# Nanobody mutations against fatty acid-binding protein

This site on fatty acid-binding protein posed a mixed chemical problem. Helices bearing methionine, phenylalanine and small nonpolar side chains lay beside strands carrying lysines and amides. A binder had to cover greasy surface without leaving nearby polar groups deprived of both water and partners.

Target sequence: MSLKVDGFTSSIIFDVIRDGLNDPSQAKQKAESIKKANAIIVFNLKNKAGKTESWYLDLKNDGDVGKGNKSPKGDADIQLTLSDDHFQQLVEGKANAQRLFMTGKLKVKGNVMKAAAIEGILKNAQNNL

Starting nanobody: DVQLVESGGGLVQPGGSLRLSCAASGFTSSILAMGWFRQAPGKEREFIGAIFSSSSNPWYAYSEKGRFTISRDNSKNTLYLQMNSLRPEDTAVYYCAARARLGDDYESVLYWGQGTLVTVSS

Folding the sequences together gives this model.
């Protein structure tokens, strides 16, 4: 079942990440991503209509991604709240977490040091594809 | 008493250089990131760049890359902005900003300095 949610253009990335995490030929890269991130991350996205939706990326346990505000295996170490548009820009490399954090467009709850590296975490998760 | 105090602004000729400093004091919780903003006359405040406290690598807004360098002296809790090859369009009030942990909450607060004026003119 797709993790994409209508009205959240950037949400297709979660399907991409899931496909990579589930690819047996990339098991070594998956293990490296888990070791590097060592975190459960929740993305709370807001769209232009004012709706909020949440996805989790569990790179602390077995490598899992899904819809919801927590992993089946634990609560978030980091919650990131930002617009769908800004999340798209992060995924595309057109924005930087430090800029978004300083300008108030990225709100962080939990382990702020992991948030500073979120571009690398997302890129590593995508590279498992 | 939380304070961010900028210094080093002034009048400089085109092509010249200035080094701005921002001293942070009075913070009772961790400073998570510091950065520079500027506001030119009649324009909105714009982001120049920032550095997270756990990183030695600053990030810059695209248009200032190569002329401006941000650095931080953690022993003095001071942020710097080295500005080279200055142009009249760099004339602005330059603001230091810090994002600090808010008590026991997982949220942060943005603090601003009072600004230092840089005028680039012959």

All structures were computed, so every effect on binding described here is a prediction and not a measurement. Residues are numbered sequentially along each chain, without an antibody numbering scheme.

## Arg99Gln and Glu107Gly

Together, Arg99Gln and Glu107Gly in the binder's CDR3 loop gave weaker predicted binding than the starting design. They removed a positive and a negative charge. Neither design could be placed reliably on the target, so contacts offered no explanation.

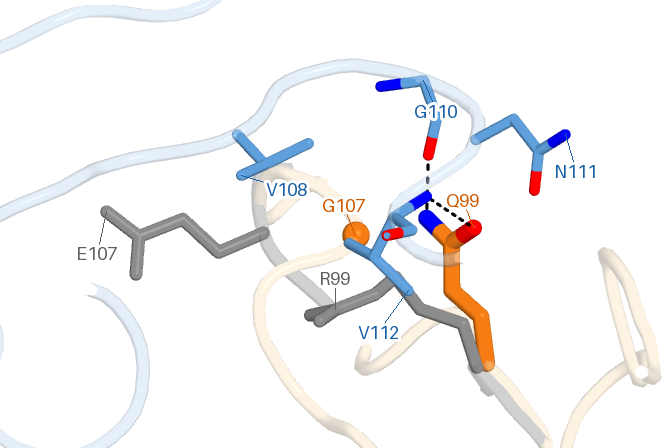
Arg99Gln and Glu107Gly, with the old binder laid onto the new pose, old side chains in gray, new ones in orange, and target Val108, Gly110, Asn111 and Val112 in blue. Throughout, dashed lines are the polar contacts of just the one model drawn; the text follows the consensus of the predictions, so the two can differ.

## Val109Thr

Predicted binding was essentially unchanged by Val109Thr in CDR3. Exchanging a methyl for a hydroxyl preserved the branched shape, but the pose remained uncertain and the starting design was kept.

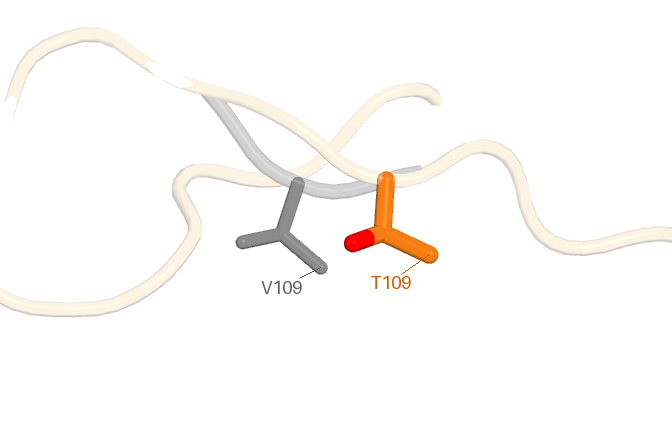
Val109Thr, with no target residue near enough to draw.

## Leu32Thr

Leu32Thr in CDR1 weakened predicted binding. Threonine offered less nonpolar surface than leucine, although no dependable pose showed whether that mattered.

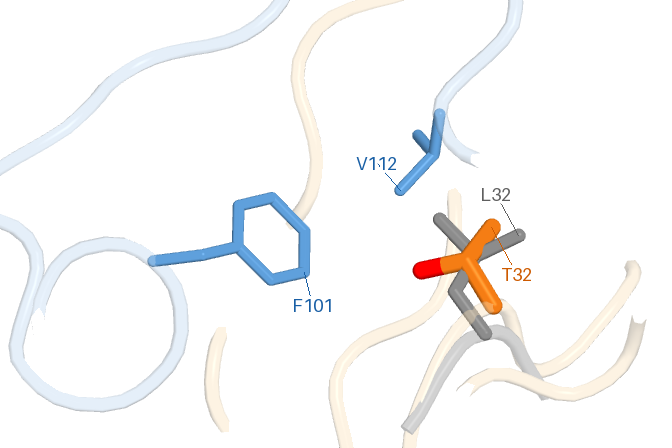
Leu32Thr with target Phe101 and Val112.

## Arg99Tyr

With Arg99Tyr in CDR3, predicted binding was weaker than at the start. A neutral aromatic ring replaced a flexible cation, and the binder's placement stayed unresolved.

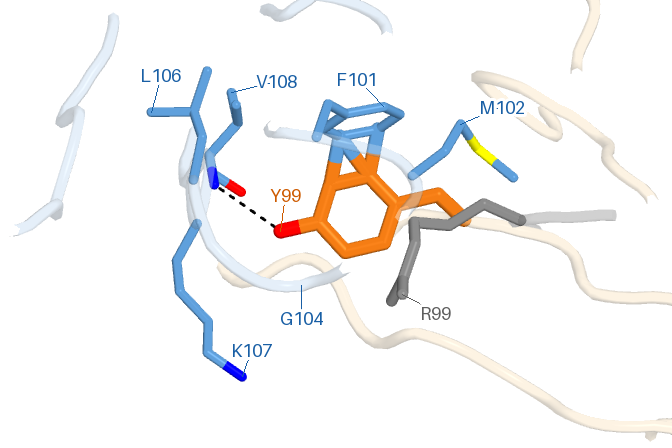
Arg99Tyr with target residues including Phe101, Met102 and Val108.

## Phe52Leu and Arg99His

Combining Phe52Leu in CDR2 with Arg99His in CDR3 led to weaker predicted binding. Both side chains became smaller, but the modelled complex was unreliable and neither mutation could be blamed alone.

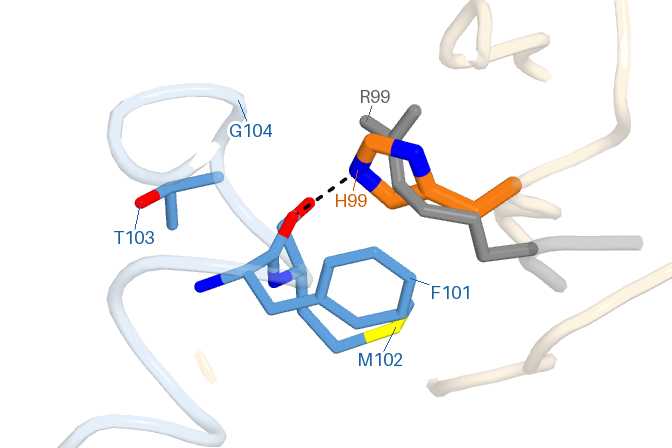
Arg99His with target Phe101, Met102, Thr103 and Gly104.

## Gly35Ile

The Gly35Ile variant, altered at the end of CDR1, was predicted to bind more weakly. A branched side chain may have crowded a position that previously had none, though there were no trustworthy contacts to support this.

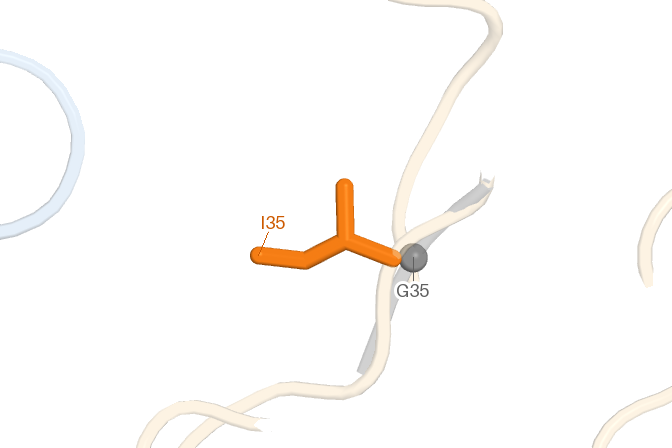
Gly35Ile, with the old binder laid onto the new pose and no target residue in range.

## Leu110Phe

Leu110Phe in CDR3 made predicted binding weaker. The larger, flatter side chain brought no well-defined pose, and the starting nanobody remained the best design so far.

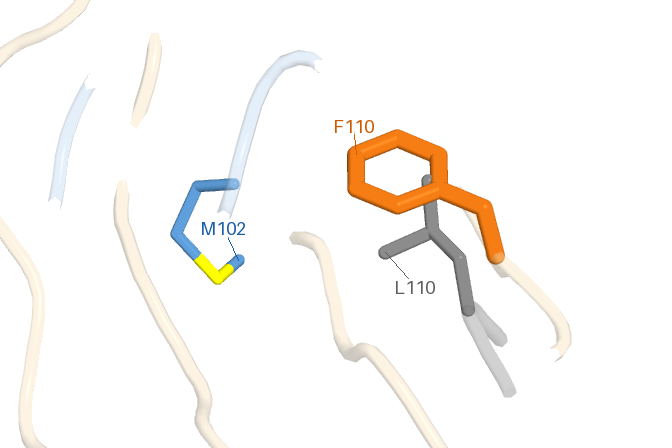
Leu110Phe with target Met102.

## Ser54Gly

Ser54Gly in CDR2 strengthened predicted binding, and this variant became the best design so far. The binder now adopted a credible pose, in which Gly54 only grazed target Met113. So slight a contact did not explain the gain. Glycine permits backbone angles that serine disfavors, so an effect on loop shape was possible.

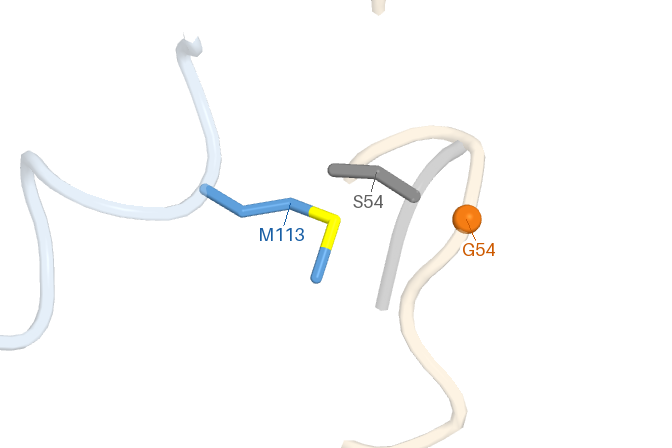
Ser54Gly near target Met113, with the old binder laid onto the new pose.

## Gly54Ser and Ser108Thr

Pairing the reversal Gly54Ser with Ser108Thr in CDR3 left predicted binding about level with the best design so far. The restored serine rested against target Met113, while Thr108 brushed target Phe101 from a position that had lacked a steady contact. Glycine was therefore dispensable in this combination, perhaps because threonine compensated. The Gly54 design was retained.

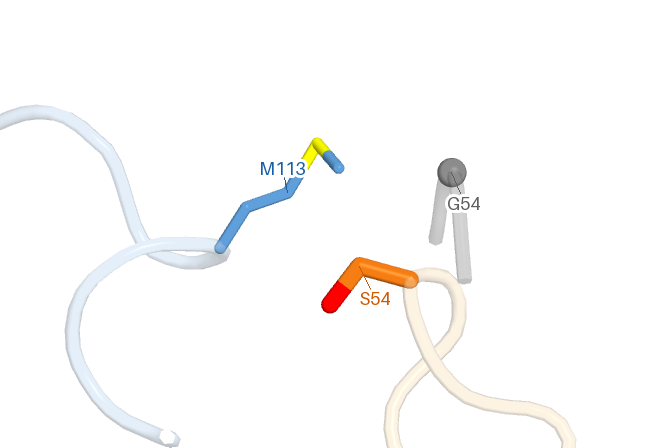
Gly54Ser with target Met113.

## Tyr106Gln

Predicted binding became weaker with Tyr106Gln in CDR3. The tyrosine had lain against target Lys109, whereas the glutamine variant could no longer be positioned reliably. An aromatic face can cover the hydrocarbon stem of a lysine, and glutamine probably made a poor substitute.

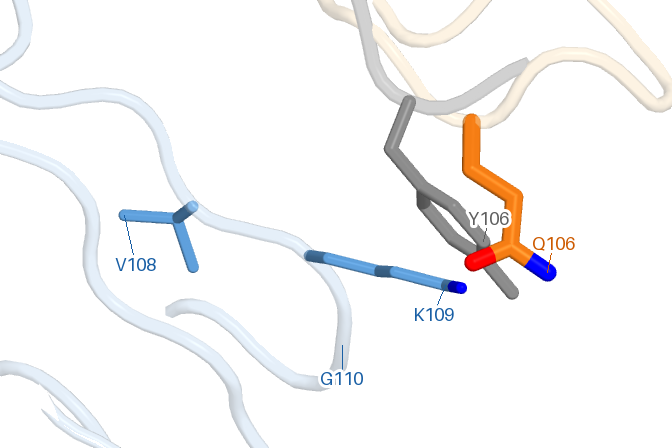
Tyr106Gln with target Val108, Lys109 and Gly110.

## Trp59Leu

Trp59Leu in CDR2 made little difference to predicted binding and was not carried forward. Tryptophan had contacted target Asn96 and Gln98, while leucine reached only Gln98. Elsewhere, binder Ser55 met target Met113, and binder Tyr62 settled against target Gly93 and hydrogen-bonded to the backbone of target Ala95. These additions may have offset the loss of the ring.

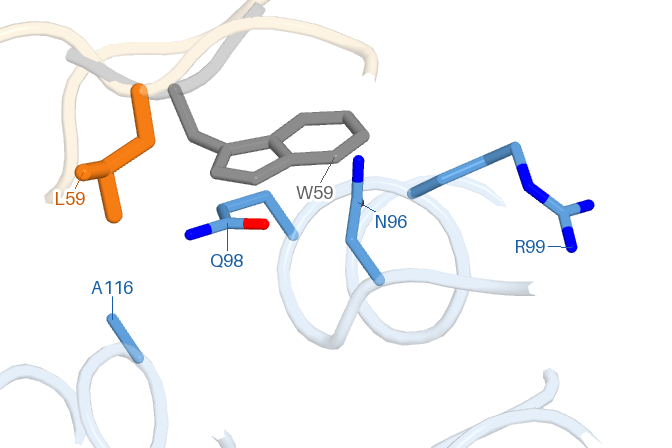
Trp59Leu with target Asn96, Gln98, Arg99 and Ala116.

## Leu32Met and Phe52Trp

Leu32Met in CDR1 and Phe52Trp in CDR2 together produced far stronger predicted binding, and both joined Gly54 in the best design so far. Leu32 had touched only target Phe101, but Met32 also reached Val108 and Val112. Trp52 kept the contacts that phenylalanine had made with target Gln98, Phe101 and Val112, and added Ala97, Val108 and Ala115.

A flexible thioether chain and a broad indole plausibly covered this mostly nonpolar patch more completely. Because the mutations arrived together, their contributions could not be separated.

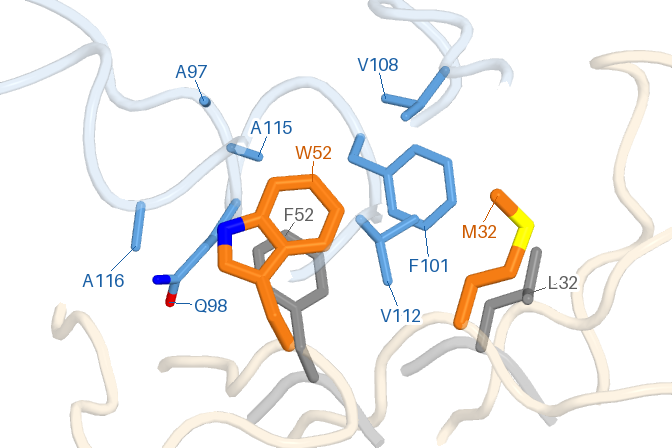
Leu32Met and Phe52Trp with target residues including Gln98, Phe101, Val108, Val112 and Ala115.

## Arg99Thr

Arg99Thr in CDR3 left predicted binding far weaker. The binder's arginine had lain along target Phe101 and Met102 and hydrogen-bonded to their backbone. With threonine, the pose became uncertain.

Arginine's long stem and terminal hydrogen-bond donors probably let it cross nonpolar surface to reach backbone carbonyls. That reading also fitted the earlier tyrosine, glutamine and histidine variants, although the last two carried other mutations.

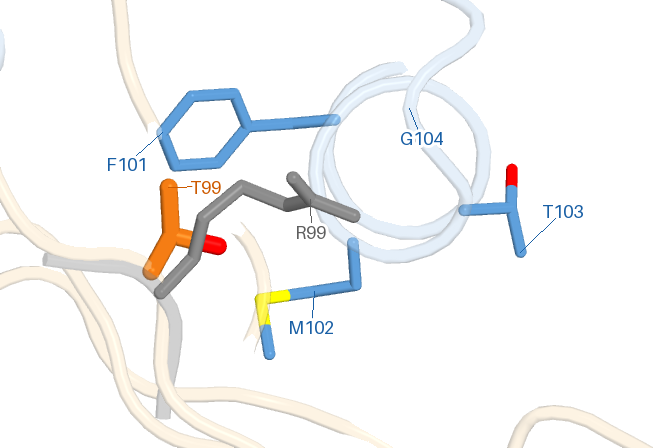
Arg99Thr with target Phe101, Met102, Thr103 and Gly104.

## Arg101Thr

Weaker predicted binding followed Arg101Thr in CDR3. The arginine had donated a hydrogen bond to the backbone of target Gly110, and threonine made no lasting target contact. It was probably too short to span the gap, and Arg101 stayed.

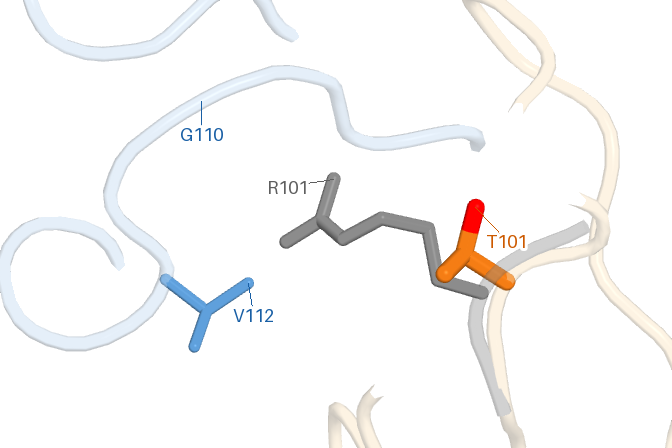
Arg101Thr with target Gly110 and Val112.

## Trp59Pro

With Trp59Pro in CDR2, predicted binding was far stronger, making this variant the best design so far. Tryptophan had leaned on target Asn96, Gln98 and Arg99, yet proline had no consistent target contact. A salt bridge between binder Glu107 and target Lys107 also disappeared.

These losses did not account for the improvement. Proline may have restrained the backbone in a favorable shape. Simply removing bulk seemed a less likely cause, since leucine had made little difference here, albeit in an earlier design.

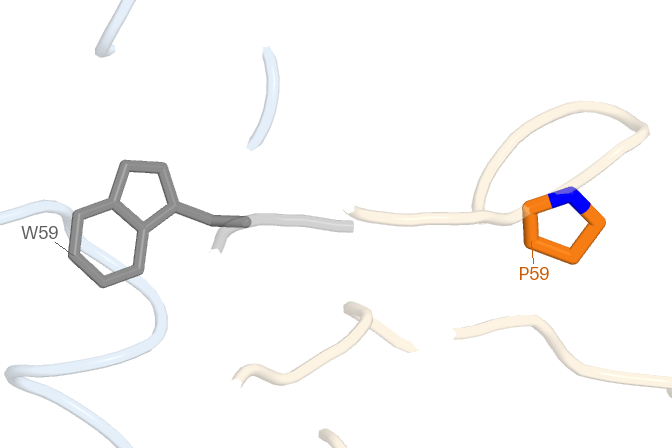
Trp59Pro, with the old binder laid onto the new pose and no target residue close enough to show.

## Trp52Phe

The CDR2 reversal Trp52Phe kept predicted binding about the same and was not adopted. Both rings contacted target Ala97, Gln98, Phe101, Ala115 and Ala116, and phenylalanine also met Val112. Either aromatic residue apparently suited this patch. This hinted that Met32 had mattered in the earlier paired gain, but Pro59 had since changed the setting.

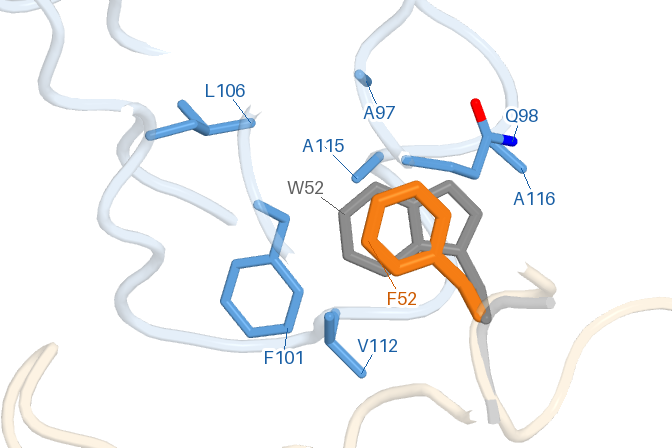
Trp52Phe with target residues including Ala97, Gln98, Phe101, Val112, Ala115 and Ala116.

## Leu32Met, Phe52Trp, Ser54Gly and Trp59Pro combined

The best design overall carried these four mutations. Its interface was modelled with confidence, and its predicted binding was far stronger than that of the starting nanobody.

Final sequence: DVQLVESGGGLVQPGGSLRLSCAASGFTSSIMAMGWFRQAPGKEREFIGAIWSGSSNPPYAYSEKGRFTISRDNSKNTLYLQMNSLRPEDTAVYYCAARARLGDDYESVLYWGQGTLVTVSS

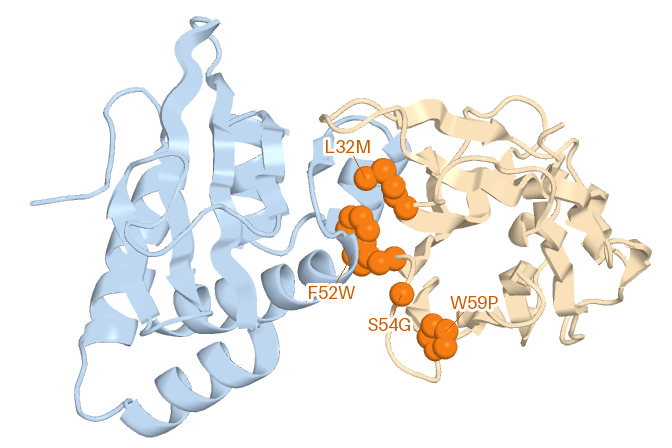
The final complex, with the target in pale blue, the binder in pale orange and side chains that differ from the start as orange spheres.

## What the predictions favored

The predictions favored nonpolar coverage around target Phe101, supplied by a flexible methionine at binder position 32, the adjacent Ala33 and either tryptophan or phenylalanine at 52. Binder Ala50 and the framework residues Phe37 and Phe47 covered target Met102, though none of them was varied.

Around that patch, the models favored long hydrogen-bond donors, with binder Arg99 and Arg101 reaching the target backbone. On the strands, binder Tyr106 combined aromatic packing with hydrogen bonds to target Asn44 and Gln79, and the untested binder Asp105 formed a salt bridge with target Lys109. In CDR2, Pro59 and, less certainly, Gly54 were preferred despite little direct contact, possibly for their effects on the backbone.

The binder changes to avoid, judging by predicted binding, were replacing Arg99, shortening Arg101, removing the ring of Tyr106, placing a small polar residue at 32, and adding bulk at 35 or 110.